# A minibinder at the surface of a flavodoxin-like domain

The starting design is a 93-residue minibinder that sets a strand, a loop and its second helix against a flavodoxin-like domain-containing protein from Lactobacillaceae.

Target sequence: MQIYINYVSIDGHNLELAEFLQAQFDKTNSVSLGSCSPQTLTKLKPGNLLILVPATYGSGEIAAPGLTMYQALSKWQGQDVYFWVLGIGDQGYGDDFCQAVLTFDQALAQTGARRLQSPLLLDYELDQANEELVCQQLNHLKEVLANE

Starting design: MKVLKREFTFEGIRYEVVVEEDKEKGVIAARVIDLDTGNVVMTIDYPIERGKGPSRLSYDESNPEVVKRMENSAYFDELLRQAKKLYKEFRKQ

Computed backbone of the complex, before any changes:
């Protein structure tokens, strides 16, 4: 399976998460890791998986590197593409916690792409507890894909 | 006082990442230093405690050479990756 992992990272937490996700796929998968770019949308084909790992900035805003991809989603038709969105944020922001993750998840759903599972919102950093949560969700995602 | 240091080379330039705790600021600071100039190219302050606000990235915006380097996303991402790796090692000890 062709998998694209795109990240937006301000402080390295979501870059680290994206690299952790890449390492969890075996060599039977082709995994492309990169910063968020509209070019990824042009490469996606039916049956491909898009994993987005966007950082949240300021008052819940999408960080500038991710904004061009977000804007491109409004005119992208994602039928037959699978997606999952997750990210690390800071619960000290209250209602703005991981808002970029939720915003990208909604935008991708509106393209006609298929959500494999609910977005995963992680707090603080990729510690051992958060690694276990990511692995649990990723194992579930792999089971869903195996039944398609 | 615990300090971790690691050298790396990227596109022909030698760097050193220095990670240390700053208890007065309540952060663990990761600094990337260009070893040829001695300049700090990037600093990331990671809060020690959960919920104490976001990490903060900074660099010398008054230095045109630093600004130009930070505008190159390949350099920015690699320096960020190296700083984050050593920060994570610092947290595990």
């Amino acid at each position: 399976m062709q998998i694209y992992i795109n990240y937006v990272s301000i402080d390295g937490h979501n870059l680290e998460l994206a690299e952790f996700l890449q390492a969890q796929f075996d060599k039977t998968n082709s995994v492309s890791l990169g910063s968020c770019s509209p070019q990824t949308l042009t490469k996606l084909k039916p049956g491909n998986l898009l994993i987005l790992v966007p950082a949240t900035y300021g008052s819940g805003e999408i960080a500038a590197p991710g904004l061009t991809m977000y804007q491109a989603l409004s005119k992208w038709q994602g039928q037959d593409v699978y997606f999952w969105v997750l990210g690390i944020g800071d619960q000290g922001y209250g209602d703005d916690f991981c808002q970029a993750v939720l915003t990208f998840d909604q935008a991708l759903a509106q393209t006609g792409a298929r959500r494999l599972q609910s977005p995963l919102l992680l707090d603080y950093e990729l510690d051992q507890a958060n690694e276990e949560l990511v692995c649990q969700q990723l194992n579930h995602l792999k089971e869903v894909l195996a039944n398609e | 006082m615990k300090v971790l240091k690691r050298e790396f080379t990227f596109e022909g330039i030698r760097y050193e990442v220095v990670v240390e705790e700053d208890k007065e600021k309540g952060v663990i600071a990761a600094r990337v230093i260009d070893l040829d100039t001695g300049n700090v190219v990037m600093t990331i302050d990671y809060p020690i405690e959960r919920g104490k606000g976001p990490s903060r990235l900074s660099y010398d915006e008054s230095n045109p050479e630093v600004v130009k380097r930070m505008e190159n996303s390949a350099y920015f991402d690699e320096l960020l990756r190296q700083a984050k790796k050593l920060y994570k090692e610092f947290r595990k000890q």

The binder's fourth strand lies beside the target's D11, and the following loop reaches target residues D90, Y93, D123 and Y124. The helix runs past the target's G12 and H13, offering basic side chains to its E16, E19 and E125.

The structures and binding effects here may be plausible, but all are computed predictions, not measurements. Each round makes substitutions in the parent, the best design so far.

## Round 1: F76→R + K84→L

In the binder's helix, F76 grazes the target's S9. K84 lies against target G12, H13 and E16, hydrogen-bonding to the histidine and forming a salt bridge with the glutamate.

The pair is predicted to stabilize the complex greatly and becomes the parent. R76 finds no lasting partner, while L84 covers the same patch without polar bonds. The binder's loop gains bonds to target D90 and Y93 as backbone bonds to Y124 disappear. Leucine may suit the surface that glycine leaves open, though neither substitution is isolated.

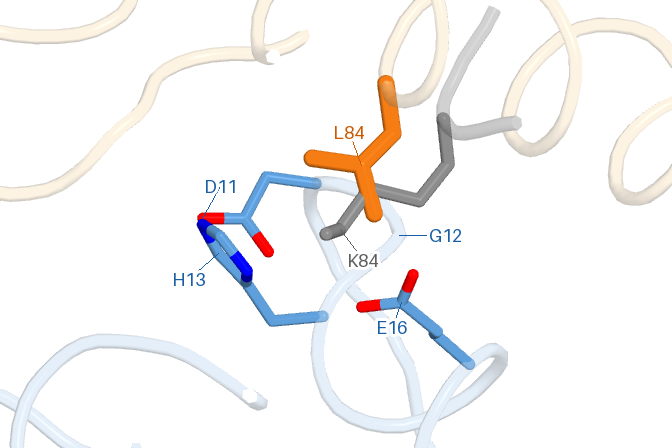
K84→L beside target D11, G12, H13 and E16, with the old side chain gray, the new one orange and target residues blue. Throughout, dashed lines are the polar contacts of just the one model drawn; the description keeps to bonds found in a majority of the models.

## Round 2: R50→S + K88→R

The binder's loop residue R50 rests against target D90 and Y124 and forms salt bridges with D90 and D123. Its helical K88 pairs with target E16 and bonds to the L126 backbone.

The predicted effect is strongly negative, and the parent stays. R88 preserves the lysine's interactions, but S50 trades its salt bridges for a hydrogen bond to D123. Lost charge in this acidic region is the likelier cause.

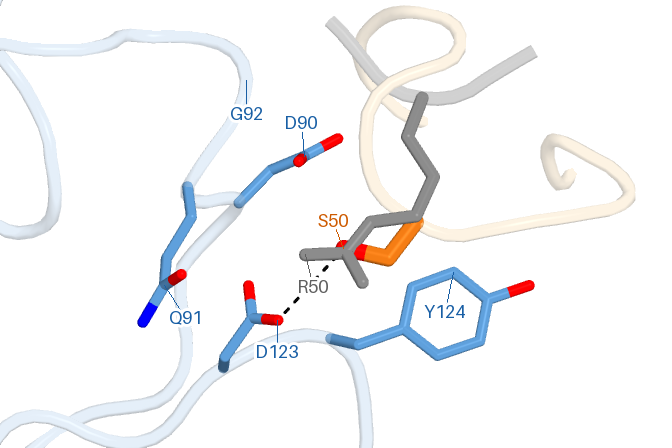
R50→S near target D90, D123 and Y124.

## Round 3: G53→A + L84→K

The backbone of binder G53 bonds to target Y93, and L84 covers the target's G12, H13 and E16.

This combination is predicted to be deleterious and is dropped. A53 keeps the backbone bond, and K84 recovers its polar bonds to H13 and E16. These may not repay the cost of stripping water from lysine, or alanine may strain the loop.

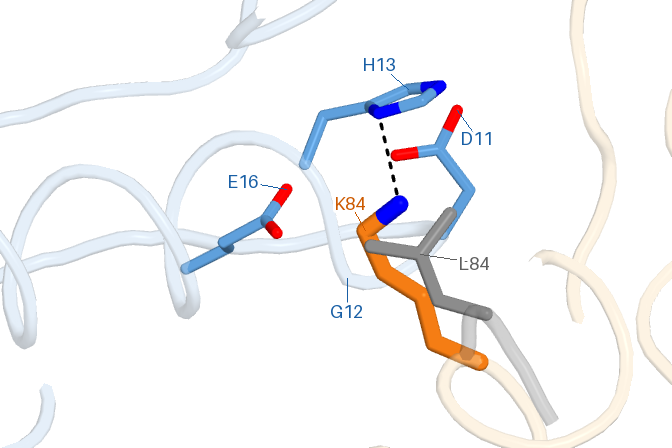
L84→K against target G12, H13 and E16.

## Round 4: E71→K + R91→K

E71, in the binder's first helix, has no persistent target contact. Binder R91 leans on the target's Y124 and pairs with its E125.

The substitutions are predicted to be neutral, so the parent is retained. K71 also stays clear of the target, and K91 keeps the salt bridge while leaving Y124. Positive charge may matter more here than arginine's shape.

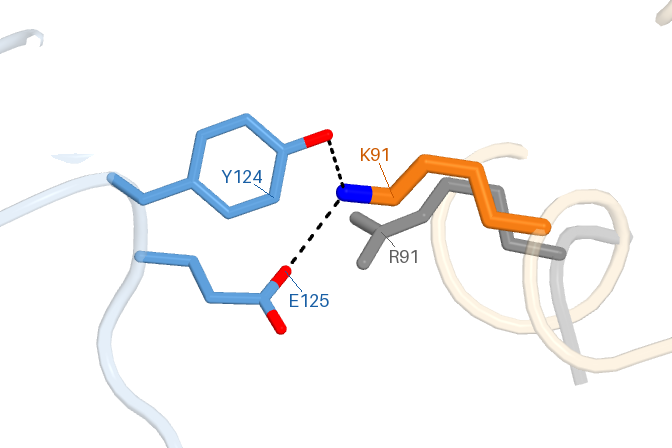
R91→K beside target Y124 and E125.

## Round 5: Y46→F + R76→D

The binder's strand residue Y46 touches target D11 and hydrogen-bonds to its backbone, while R76 has no regular partner.

A large destabilization is predicted, and the variant is discarded. F46 still touches D11 but lacks the hydroxyl for that bond. D76 makes no lasting contact, although its negative charge near an acidic target could add to the penalty.

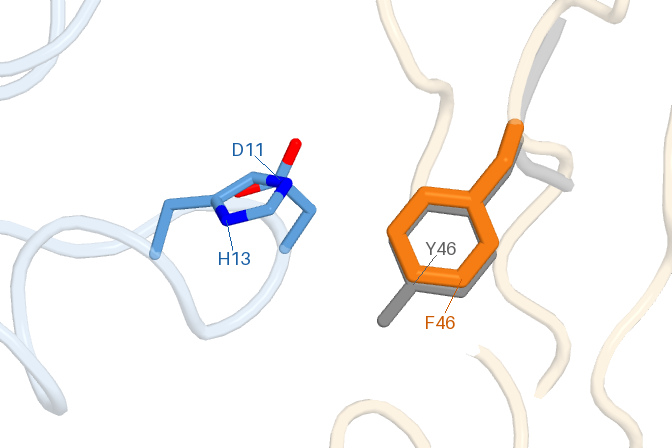
Y46→F next to target D11 and H13.

## Round 6: R50→Q + G51→W

Binder R50 bridges the target's D90 and D123, and neighboring G51 bonds to D90 through its backbone.

The pair is predicted to be highly deleterious, leaving the parent in place. Q50 retains only contact with target Y124, and W51 does not engage. Binder R91 also loses target Y124 and E125. Both lost charge and added bulk probably disturb the loop's fit.

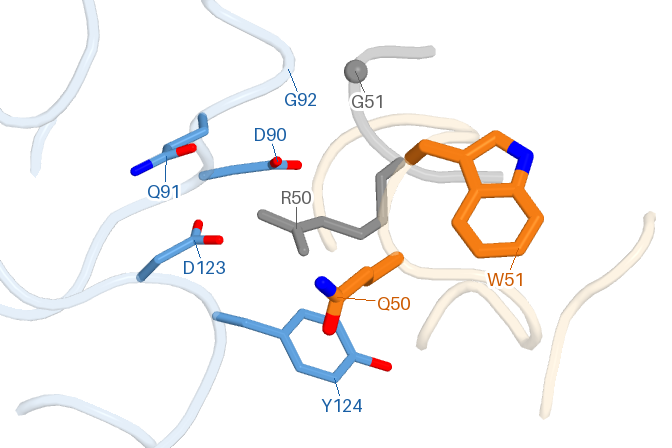
R50→Q + G51→W near target D90, D123 and Y124.

## Round 7: S55→N + R81→H

In the binder's loop, S55 touches and hydrogen-bonds to target D11. On its helix, R81 forms a salt bridge with target E19.

Here the predicted effect is sharply negative, and neither change is kept. N55 maintains the serine's contacts, while H81 offers E19 only a hydrogen bond. Mostly uncharged, histidine is probably a poor replacement for arginine, though asparagine may also crowd the loop.

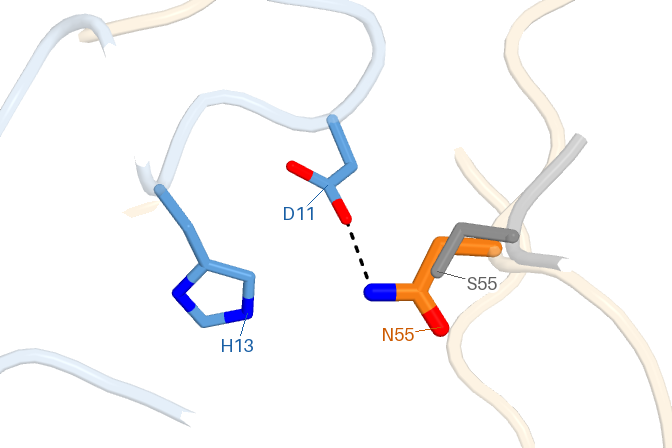
S55→N beside target D11 and H13.

## Round 8: R81→Y + R91→S

The binder's R81 and R91 pair with the target's E19 and E125, respectively.

Replacing both is predicted to destabilize the complex severely, so the parent stands. The variant cannot be placed reliably on the target, which leaves its contacts unknown. Removing charged anchors at separate points on the helix is a plausible explanation.

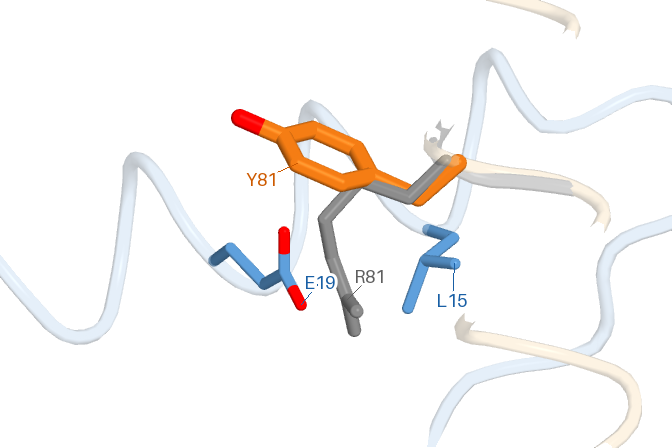
R81→Y near target L15 and E19, with the variant laid onto the parent's pose.

## Round 9: L57→Y + S62→N

Both positions are in binder loop segments. L57 just brushes the target's I10, and S62 has no sustained contact.

The pair is predicted to be beneficial and becomes the new parent. Binder Y57 lies against target I10, and their backbones form a hydrogen bond. Binder R56 now meets the target's own Y57, while binder P54 leaves target Y93. With N62 still unengaged, the aromatic ring seems the likelier contributor, perhaps by seating the loop against the isoleucine.

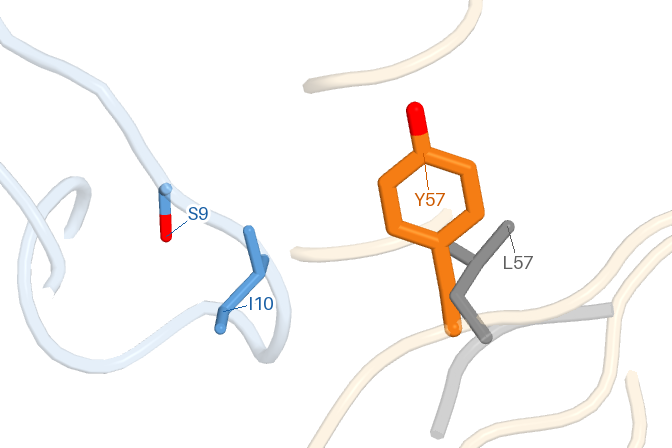
L57→Y beside target S9 and I10.

## Round 10: R50→N + Y57→M

Binder R50 holds the target's D90 and D123, while binder Y57 meets target I10 through packing and a backbone bond.

The predicted effect is negative, and the parent is kept. N50 hydrogen-bonds to D123 without salt bridges, and M57 touches I10 without the backbone bond. The loop's bonds to target D90 and Y93 also vanish, suggesting a looser fit along its length.

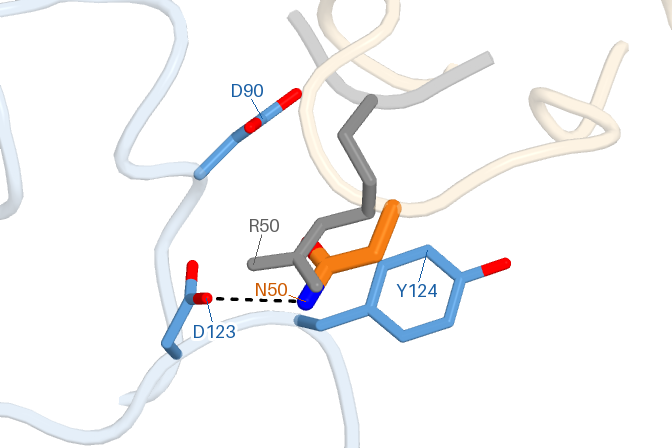
R50→N near target D90, D123 and Y124, with the old binder laid onto the new pose.

## Round 11: G51→F + D77→I

Binder G51 makes its backbone bond to target D90. The binder's helical D77 hydrogen-bonds to target Y7 and nestles against Y7 and L15.

These substitutions are predicted to be severely deleterious and are set aside. No dependable binding arrangement emerges. Phenylalanine may not fit the loop, and isoleucine's side chain cannot accept a hydrogen bond, but their effects cannot be separated.

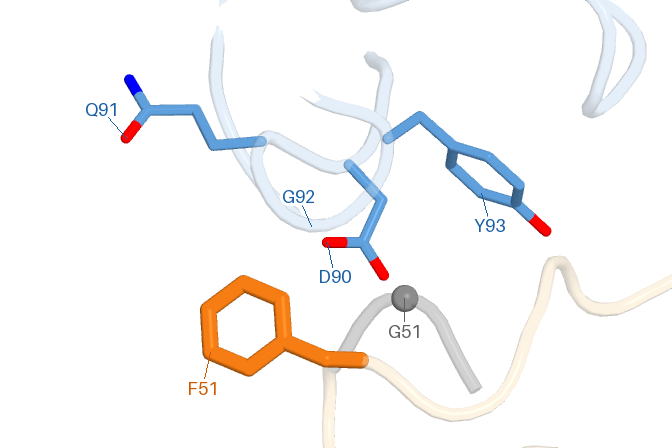
G51→F near target D90, Q91, G92 and Y93.

## Round 12: S55→A + A74→E

Binder S55 hydrogen-bonds to target D11, whereas A74, in the second helix, makes no lasting contact.

The change is predicted to destabilize the complex and is not carried forward. A55 touches D11 but has no hydroxyl to offer it. E74 finds no partner and adds negative charge, which may also be unfavorable.

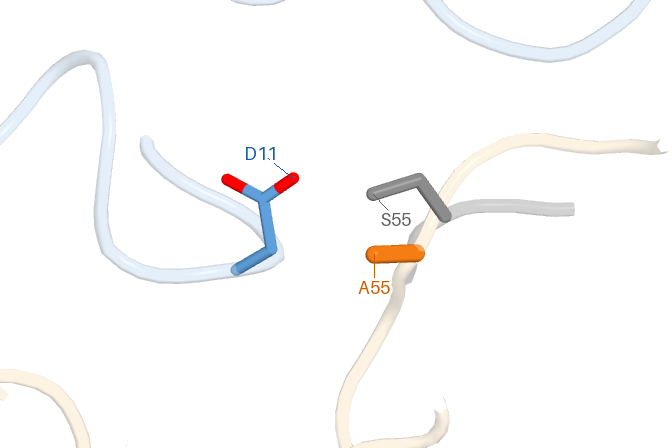
S55→A beside target D11.

## Round 13: S73→P + L79→Y

Early in the binder's second helix, S73 skims target S35, and L79 has no persistent target contact.

The predicted effect is positive, making this variant the parent. Neither new residue engages the target consistently, so contacts do not explain the gain. Proline might stiffen the start of the helix, or tyrosine might improve the binder's own packing.

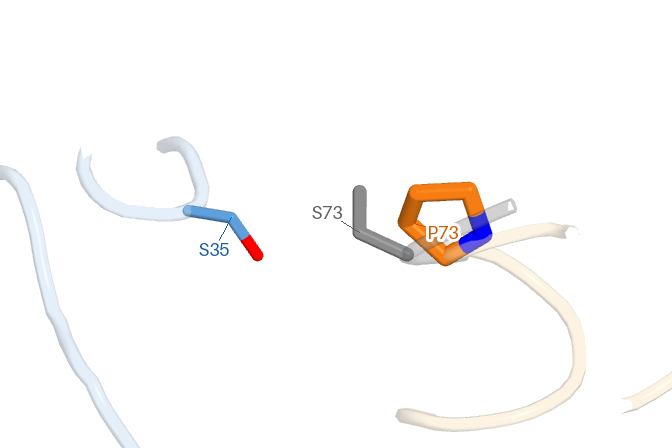
S73→P near target S35.

## Round 14: S55→T + D77→E

In this parent, binder S55 rests against target D11, and binder D77 bonds to target Y7 while touching L15.

The pair is predicted to be deleterious, and the parent remains. Both new residues keep those contacts, although binder K88 loses its bond to the target's L126 backbone. The cause is unclear, but slightly larger side chains may shift a close fit.

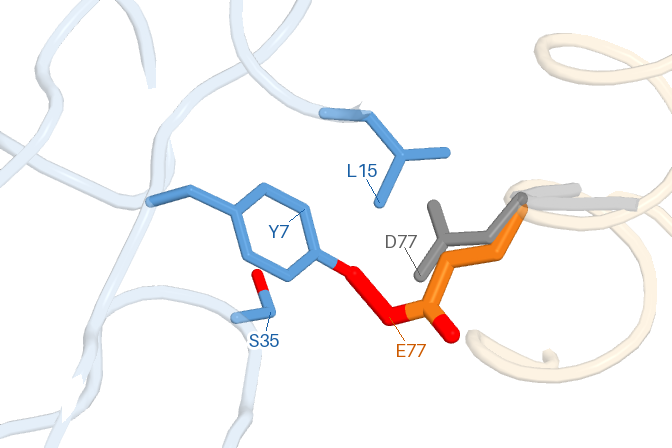
D77→E among target Y7, L15 and S35.

## Round 15: R50→H + G51→D

Binder R50 pairs with target D90 and D123, and binder G51 supplies a backbone bond to D90.

Destabilization is predicted, so the substitutions are not adopted. H50 keeps only contact with target Y124, and D51 merely grazes target D90 and G92. Removing a positive charge and adding a negative one probably suits this acidic patch poorly.

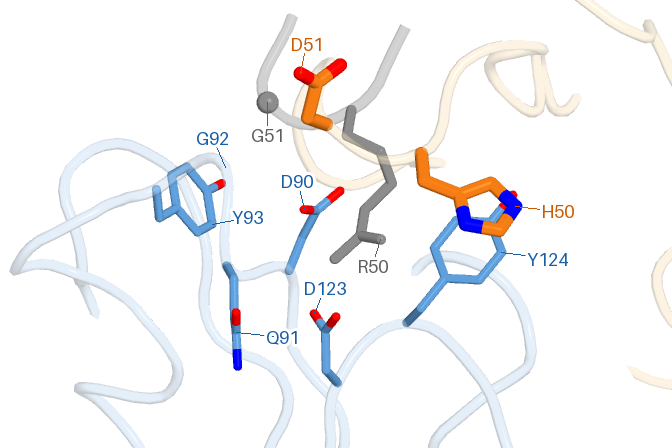
R50→H + G51→D near target D90, G92, D123 and Y124.

## Round 16: G53→A + L84→K

Binder G53 bonds to target Y93 through its backbone, and binder L84 covers target G12, H13 and E16.

In this parent the pair is predicted to be strongly deleterious and is again dropped. A53 loses the backbone bond, and K84 pairs with E16 without bonding to H13. These missing bonds may explain why the penalty exceeds that of round 3.

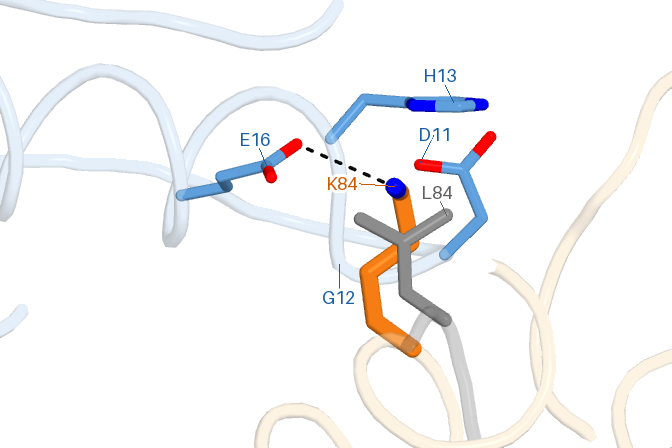
L84→K beside target G12, H13 and E16.

## What the target wants from a binder

The best design comes from round 13 and carries F76→R + K84→L + L57→Y + S62→N + S73→P + L79→Y. It is predicted to form a far more stable complex than the start, with a confidently modelled interface.

Final design: MKVLKREFTFEGIRYEVVVEEDKEKGVIAARVIDLDTGNVVMTIDYPIERGKGPSRYSYDENNPEVVKRMENPAYRDEYLRQALKLYKEFRKQ

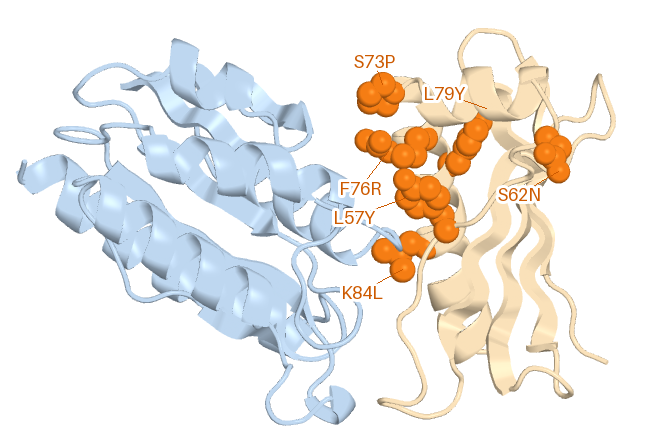
The final complex, with the target pale blue, the binder pale orange and side chains that differ from the start as orange spheres.

Because substitutions came in pairs, single-position preferences are inferences. The predictions favor positive charge facing the target's acidic residues: binder R50 for D90 and D123, R81 for E19, K88 for E16, and arginine or lysine at 91 for E125.

Between these anchors, they favor binder L84 over target G12 and H13, and binder Y57 against target I10. Close polar fits appear to matter too: binder Y46 and S55 at target D11, and binder D77 at target Y7. In the final model, binder R76 also bonds to target S35, while P73 and Y79 may help indirectly.

The predictions favor keeping glycine at binder positions 51 and 53, whose backbones bond to target D90 and Y93. They argue against bulk in that loop, larger residues at 55 and 77, removal of the basic anchors, and added negative charge near this acidic surface.